# Editing a nanobody against an actinomycete nitroreductase

The starting design is a 114-residue nanobody (VHH) that meets its target, a nitroreductase from Actinomycetes, through all three binding loops, or CDRs. All structures and binding effects here are predicted by computer rather than measured in a laboratory.

Target sequence (possibly a single domain): MTKLRNSWLWLLKNTLNRLTAKLARSGHGPFCLVRHVGRKSGRVYETPIIVAAAPGGFVAELTYGENVNWYRNIVAAGGCELVVGGATHTVTGIDRYPADAGRRAFGFPAVLVLRLLRRNEFRLLRTSD

Starting nanobody: QVQLVESGGGLVQAGGSLRLSCAASGSLEGALRAGWYRQAPGKQRELVAAIPLNGNINYADSVKGRFTLSRDNAKNTVYLQMNSLKPEDTAVYYCNVVKNGEYWGQGTQVTVSS

Predicted starting complex, target first:
């Protein structure tokens, strides 16, 4: 019984991963670059992340939590730049974002993948434009 | 593309003052960093003064109290007022702006004679 559930979950994850990649290429929640200043090095880095448009900016999901370097750097600096579809946006604020709204921001069917994978850590990257 | 044009460098006696200017071809509002670095011969480029996005100006310890960084957003210009200059301040000073990428000026020589 447990072995059959694990196999079934494995099949669902692989199918949804393909749908997520297709959605990222074609629609809302575009692949973007975070340009951030290293809090120790002072160097400028660019890190690819996936975001979804939302009122006031863009929603990011923290797949690896708050301890990733790009996130720690933008918190320390009080902002960053986001390059979305070739356009640069200035992020001037970072807010916690409700998990249900965060999942919905990514649209169908990404919202289903995020629910299945129990993704709960979202942030609004507030833009000044 | 942001173009940075530095001016105000030169030769000055110890104890003297210089004002460096960096004129940007576009707006400096919202820049992640705007300021000045310097590089003395045989040394690594080091921060002198910078305005990060949060607005809290960072100065190198060696220049605190002597140098003042300011920005005129209407003129898209960053200024470095350097007072009480010492021979160890001798270096090439570079304007640095991080906005829509990272940009550097060509450098301006500051030489402080004893």

Numbering is sequential along each chain, not by an antibody scheme. In CDR1, Leu32 rests on target Cys80 and Glu81, while Arg33 hydrogen-bonds to the backbone of target Gly42. In CDR2, Leu53 lies against target Gly79. In CDR3, Val98 and Glu102 touch target Val44, and Asn100 bonds to target Glu81 and Thr88.

Every edit is to the binder. Each mutant is made from, and compared with, the working design, meaning the best one so far.

## Valine 98 to isoleucine

Val98 in CDR3 packs against Val44 on a target strand. Suppose someone swapped in isoleucine. Would that be a predicted upgrade for binding?

Result: No, more of a wash, so valine stays. Isoleucine touches the same residue, and its extra carbon apparently adds nothing useful.

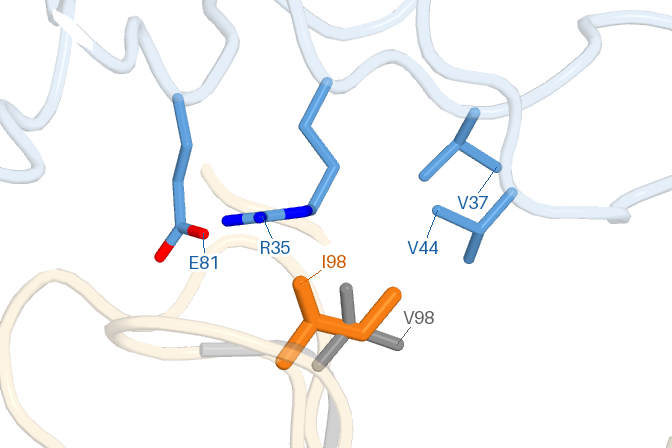
Valine 98 (gray) to isoleucine (orange), with target Arg35, Val37, Val44 and Glu81 in blue. The close-ups each come from a single predicted structure, whose polar contacts are dashed; a bond that most other predictions lack is treated as absent in the text.

## Proline 52 to arginine

Pro52 in CDR2 has no consistent contact with the target. How would predicted binding shift if the binder took on arginine here?

Result: It would likely weaken, and proline stays. The mutant's placement on the target is too uncertain for its contacts to explain why.

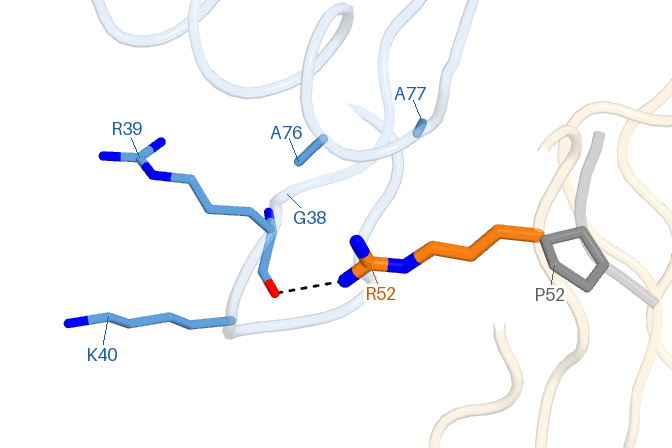
Proline 52 to arginine, with target Arg39, Lys40 and Ala77.

## Arginine 33 to glutamine and asparagine 100 to glycine

Arg33 bonds to the backbone of target Gly42. Asn100 bonds to target Glu81 through its backbone, and both packs against and bonds to Thr88. Does this pair of edits strengthen or weaken the modelled complex?

Result: It strengthens it greatly, and the mutant becomes the working design. Gln33 keeps the bond and packs against target Val37 and Gly42, while Gly100 retains only the Glu81 bond. Leu32 gains target Arg35 and His36, and the binder's framework Tyr37 bonds to the backbone of target Ser41. Smaller side chains may let the binder settle closer, but neither edit can be credited alone.

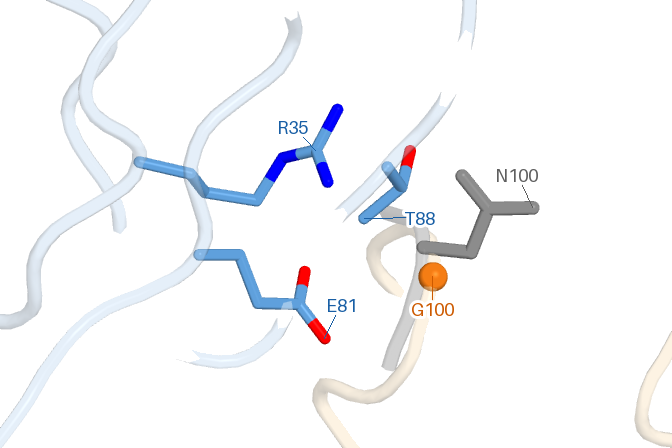
Asparagine 100 to glycine, with target Arg35, Glu81 and Thr88.

## Glycine 30 to leucine

Gly30 in CDR1 only grazes target Thr90. Is leucine predicted to be tolerated without loss of affinity?

Result: Yes, and predicted affinity even improves, so Leu30 joins the working design. It brushes target Thr90, Thr92 and Ser128. Such faint contacts explain little, though replacing glycine may also steady the loop.

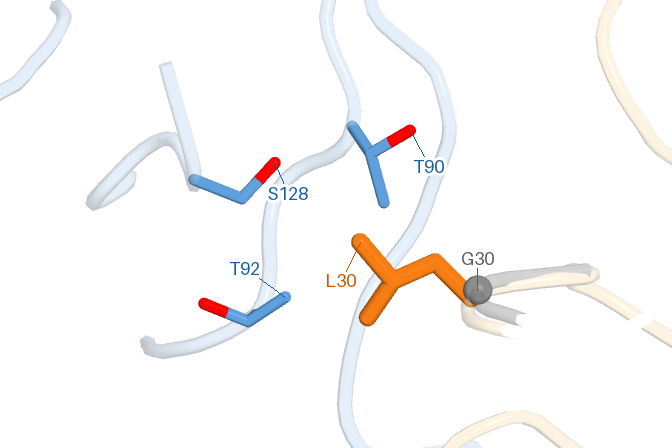
Glycine 30 to leucine, with target Thr90, Thr92 and Ser128.

## Leucine 32 to isoleucine and glutamate 102 to aspartate

Leu32 lies against target Arg35, His36, Val37, Cys80 and Glu81, and Glu102 against Val44. Would these edits be a gain or a loss for predicted binding?

Result: Neither one, and the working design stands. Ile32 gives up His36, Asp102 keeps Val44, and Leu30 now packs against target Thr90. Both edits preserve side-chain chemistry, which probably explains the tolerance.

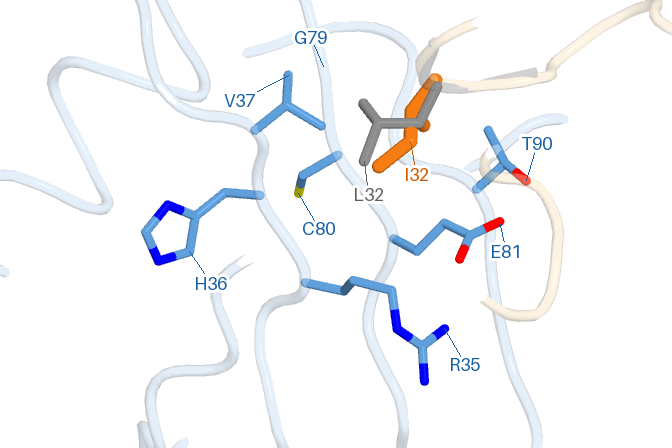
Leucine 32 to isoleucine, with target Arg35, His36, Val37, Cys80 and Glu81.

## Leucine 32 to tyrosine

Leu32 spans two target strands, at Arg35 to Val37 and at Cys80 and Glu81. Suppose someone swapped in tyrosine. Would the prediction be an upgrade?

Result: No, a large downgrade, so leucine stays. Tyr32 leaves Arg35, reaches target Ala77 and bonds to the Gly79 backbone, while binder Gly101 bonds to Glu81. However, Gln33 stops packing on target Gly42, binder Tyr37 loses Ser41, and a backbone bond between Leu53 and target Ala77 disappears. The ring seems too bulky to fit without displacing its neighbors.

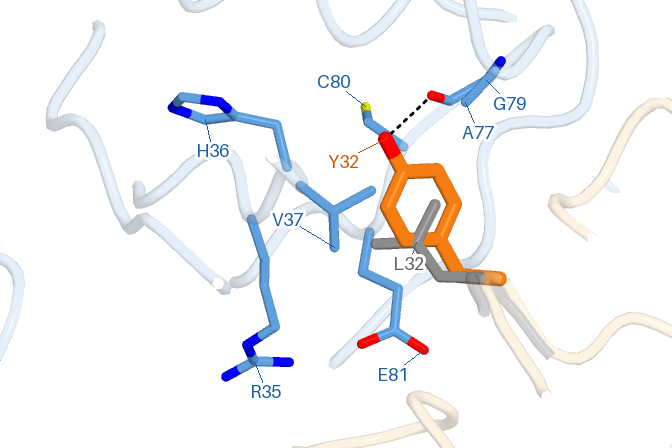
Leucine 32 to tyrosine, with target Val37, Ala77, Gly79 and Glu81.

## Proline 52 to arginine, with Leu30, Gln33 and Gly100 present

In the current working design, Pro52 rests on target Ala77. How would predicted binding shift if the binder took on arginine now?

Result: It would probably strengthen, and Arg52 is carried forward. It touches both Val37 and Ala77 of the target, while binder Asn58 gains bonds to the backbone of target Arg39 and Lys40. The same edit hurt earlier, so its long side chain probably helps only once other edits have seated the binder.

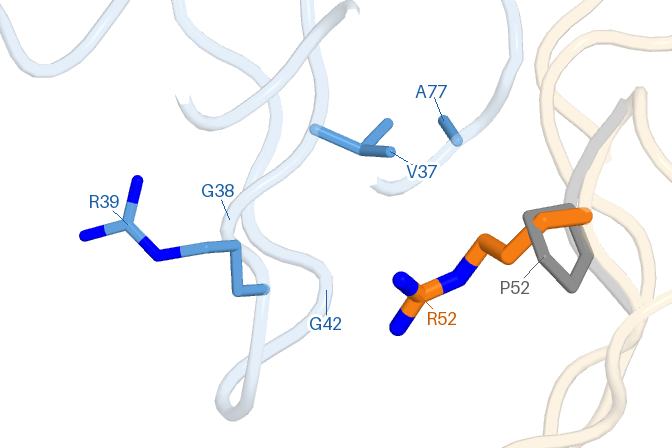
Proline 52 to arginine, with target Val37, Arg39 and Ala77.

## Glutamate 102 to arginine

Glu102 in CDR3 touches target Val44. Does arginine here strengthen or weaken the modelled complex?

Result: It weakens it severely, so glutamate stays. Arg102 still touches Val44, and Arg52 gains a bond to the target Arg39 backbone, but Leu53 loses its bond to Ala77. A positive charge may suit this arginine-rich part of the target poorly, although the contacts show no direct repulsion.

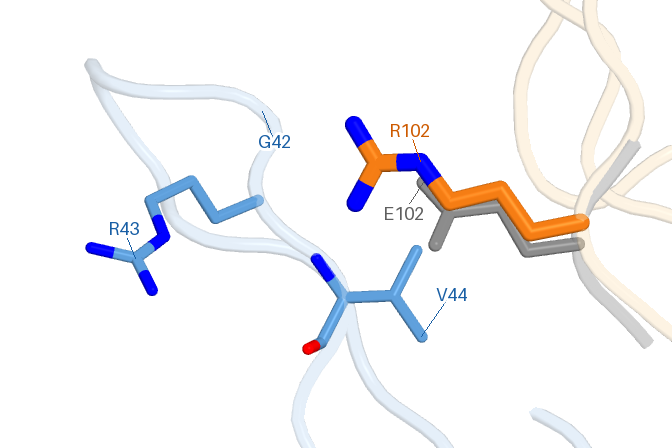
Glutamate 102 to arginine, with target Gly42, Arg43 and Val44.

## Arginine 52 to glutamine and glycine 100 to isoleucine

Arg52 bridges target Val37 and Ala77, and the Gly100 backbone bonds to target Glu81. Are these edits predicted to be tolerated without loss of affinity?

Result: No, predicted affinity falls, and neither is kept. Ile100 holds its bond and adds target Thr88, but Gln52 no longer reaches Val37. Leu32 also loses target His36, Leu53 its Ala77 bond and Asn58 its Lys40 bond. Shorter reach at 52, added bulk at 100, or both could be responsible.

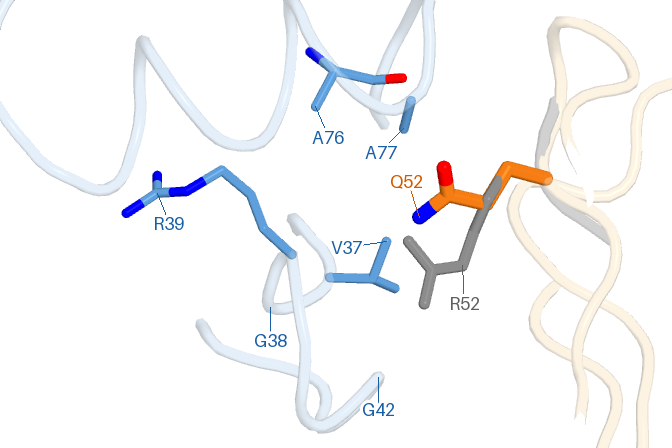
Arginine 52 to glutamine, with target Val37 and Ala77.

## Glutamine 33 to methionine and glutamate 102 to phenylalanine

Gln33 packs against target Val37 and Gly42 and bonds to the latter's backbone, while Glu102 touches Val44. Would these edits be a gain or a loss for predicted binding?

Result: A loss, and both are dropped. Met33 moves to target Val44, and Phe102 covers Arg35, Val44 and Glu46. Leu32 trades target His36 for Arg35, Val44 and Glu81, while binder Tyr37 loses its bonds to Ser41 and Gly42. The added packing apparently cannot replace the lost hydrogen bonds, though the two edits' effects are not separable.

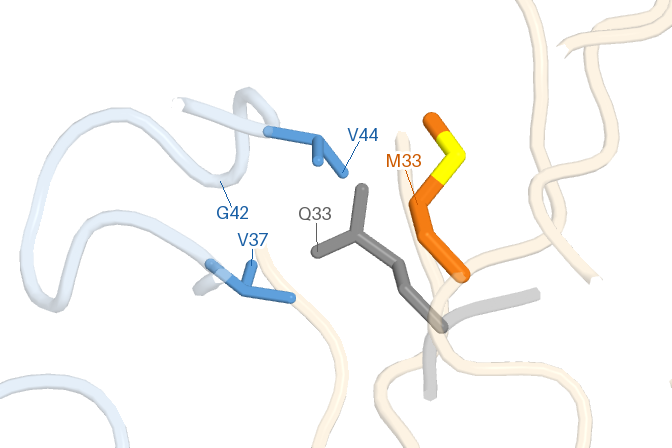
Glutamine 33 to methionine, with target Val37, Gly42 and Val44.

## Leucine 32 to valine and leucine 53 to phenylalanine

Leu32 touches target His36, Val37 and Cys80. Leu53 packs against target Gly79 and Thr92 and bonds backbone to backbone with Ala77. Suppose someone made both swaps. Would that be a predicted upgrade?

Result: No, a downgrade, so both leucines stay. Val32 exchanges His36 for Glu81, and Phe53 adds target Gly78. Arg52 and Gly101 gain bonds to target Arg39 and Glu81, respectively. The contacts offer no clear explanation, but valine may be too small or phenylalanine too large.

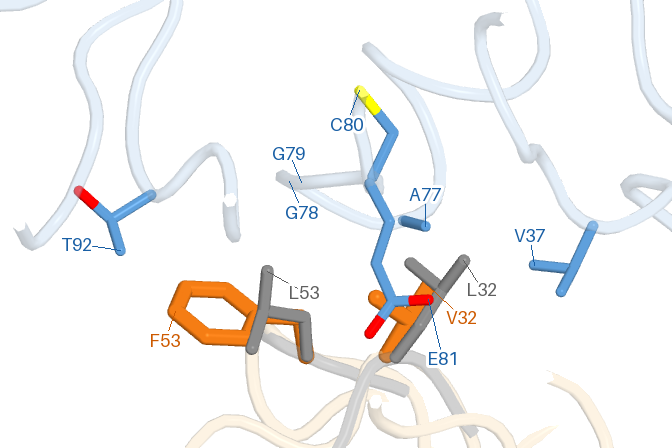
Leucine 53 to phenylalanine and leucine 32 to valine, with target Val37, Gly79, Cys80 and Thr92.

## Leucine 30 to glycine and arginine 52 to leucine

Leu30 skims target Thr90, Thr92 and Ser128, while Arg52 touches Val37 and Ala77. How would predicted binding shift if the binder took on both edits?

Result: It would likely weaken, and the working design is unchanged. Gly30 grazes only Thr90, and Leu52 keeps only Ala77. Leu53 loses its Ala77 bond, and Asn58 its bond to target Lys40. Each edit removes a residue that helped earlier, so both plausibly contribute.

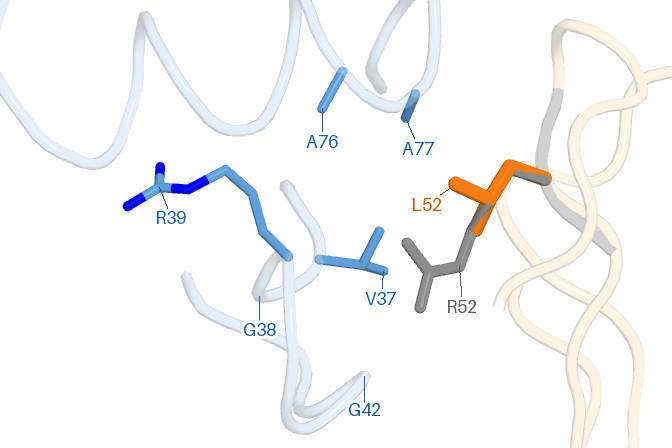
Arginine 52 to leucine, with target Val37 and Ala77.

## Asparagine 58 to lysine

Asn58 in CDR2 bonds to the backbone of target Arg39 and Lys40. Does lysine strengthen or weaken the modelled complex?

Result: It does neither, so asparagine stays. Lys58 trades those bonds for packing against Lys40, and Gly101 gains a bond to target Glu81. The asparagine's bonds therefore seem replaceable.

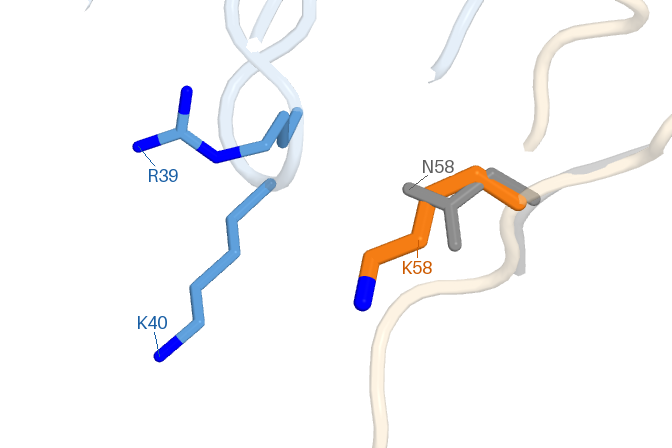
Asparagine 58 to lysine, with target Arg39 and Lys40.

## Asparagine 54 to arginine and asparagine 56 to isoleucine

In CDR2, Asn54 bonds to the backbone of target Ala76 and Ala77, at the end of a helix, and packs against Ala77 and Gly78. Asn56 just brushes Ala76. Are these edits predicted to be tolerated without loss of affinity?

Result: No, predicted affinity drops sharply, and both asparagines stay. Arg54 keeps Gly78 and bonds to the target Thr92 backbone, but forfeits both original bonds and approaches the like-charged target Arg126. Ile56 only grazes Ala76 and Ala77. Arg52 and Leu53 lose Ala77, and Leu32 loses target His36. Losing the grip on the helix end is a likely cause, though neither edit is tested alone.

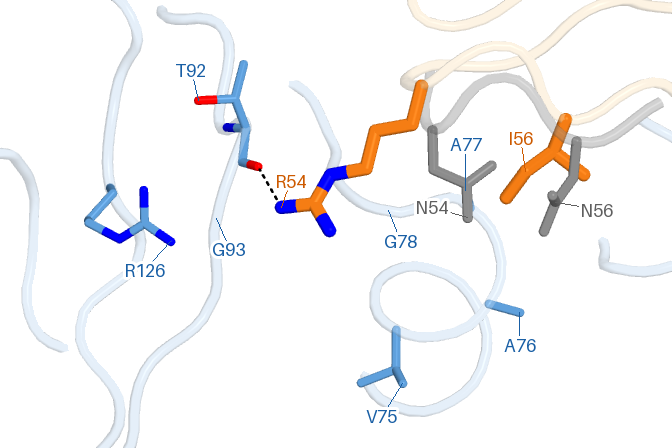
Asparagine 54 to arginine and asparagine 56 to isoleucine, with target Ala76, Ala77, Thr92 and Arg126.

## Leucine 53 to asparagine

Leu53 covers target Gly79 and Thr92, and its backbone bonds to Ala77. Would asparagine be a gain or a loss for predicted binding?

Result: A loss, so leucine stays. Asn53 keeps the backbone bond and Gly101 gains one to target Glu81, but the packing on Gly79 and Thr92 vanishes. This patch appears to need nonpolar cover.

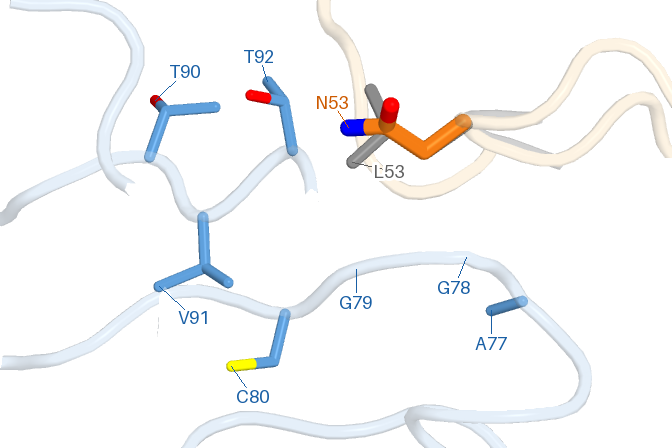
Leucine 53 to asparagine, with target Ala77, Gly79 and Thr92.

## What this target wants from a binder

The best design carries Leu30, Gln33, Arg52 and Gly100. It has a confidently modelled interface and is predicted to bind far better than the start.

Final nanobody: QVQLVESGGGLVQAGGSLRLSCAASGSLELALQAGWYRQAPGKQRELVAAIRLNGNINYADSVKGRFTLSRDNAKNTVYLQMNSLKPEDTAVYYCNVVKGGEYWGQGTQVTVSS

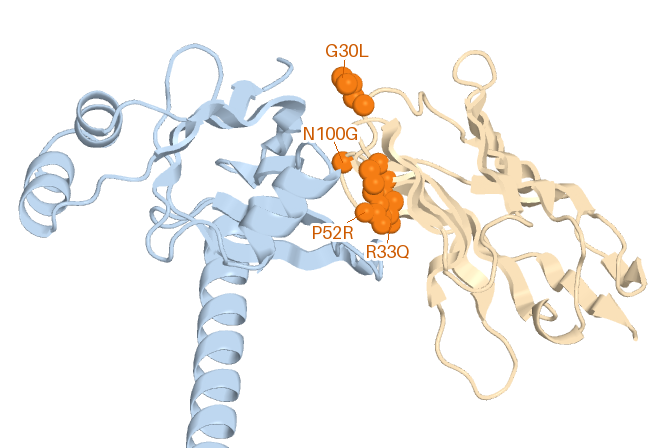
The final complex, with the target pale blue, the binder pale orange and side chains that differ from the start as orange spheres.

The predictions favor hydrogen bonds to the target's exposed backbone in two places. Binder Gln33, Tyr37 and Asn58 hold the Arg39 to Gly42 stretch, with framework Leu47 against Ser41, although position 58 also accepts lysine. Binder Leu53 and Asn54 hold the helix end at Ala76 and Ala77.

For packing, they favor medium-sized aliphatic side chains at binder positions 30, 32, 53 and 98. Arginine's long reach suits position 52, but only with the earlier edits in place. Glycine suffices at 100 for the backbone bond to target Glu81, and an acidic residue is preferred at 102.

They disfavor tyrosine at 32, asparagine at 53, arginine at 102 and paired changes that disturb the backbone bonds around 33 or 54. On this surface, a bigger side chain with more contacts is often predicted to bind worse.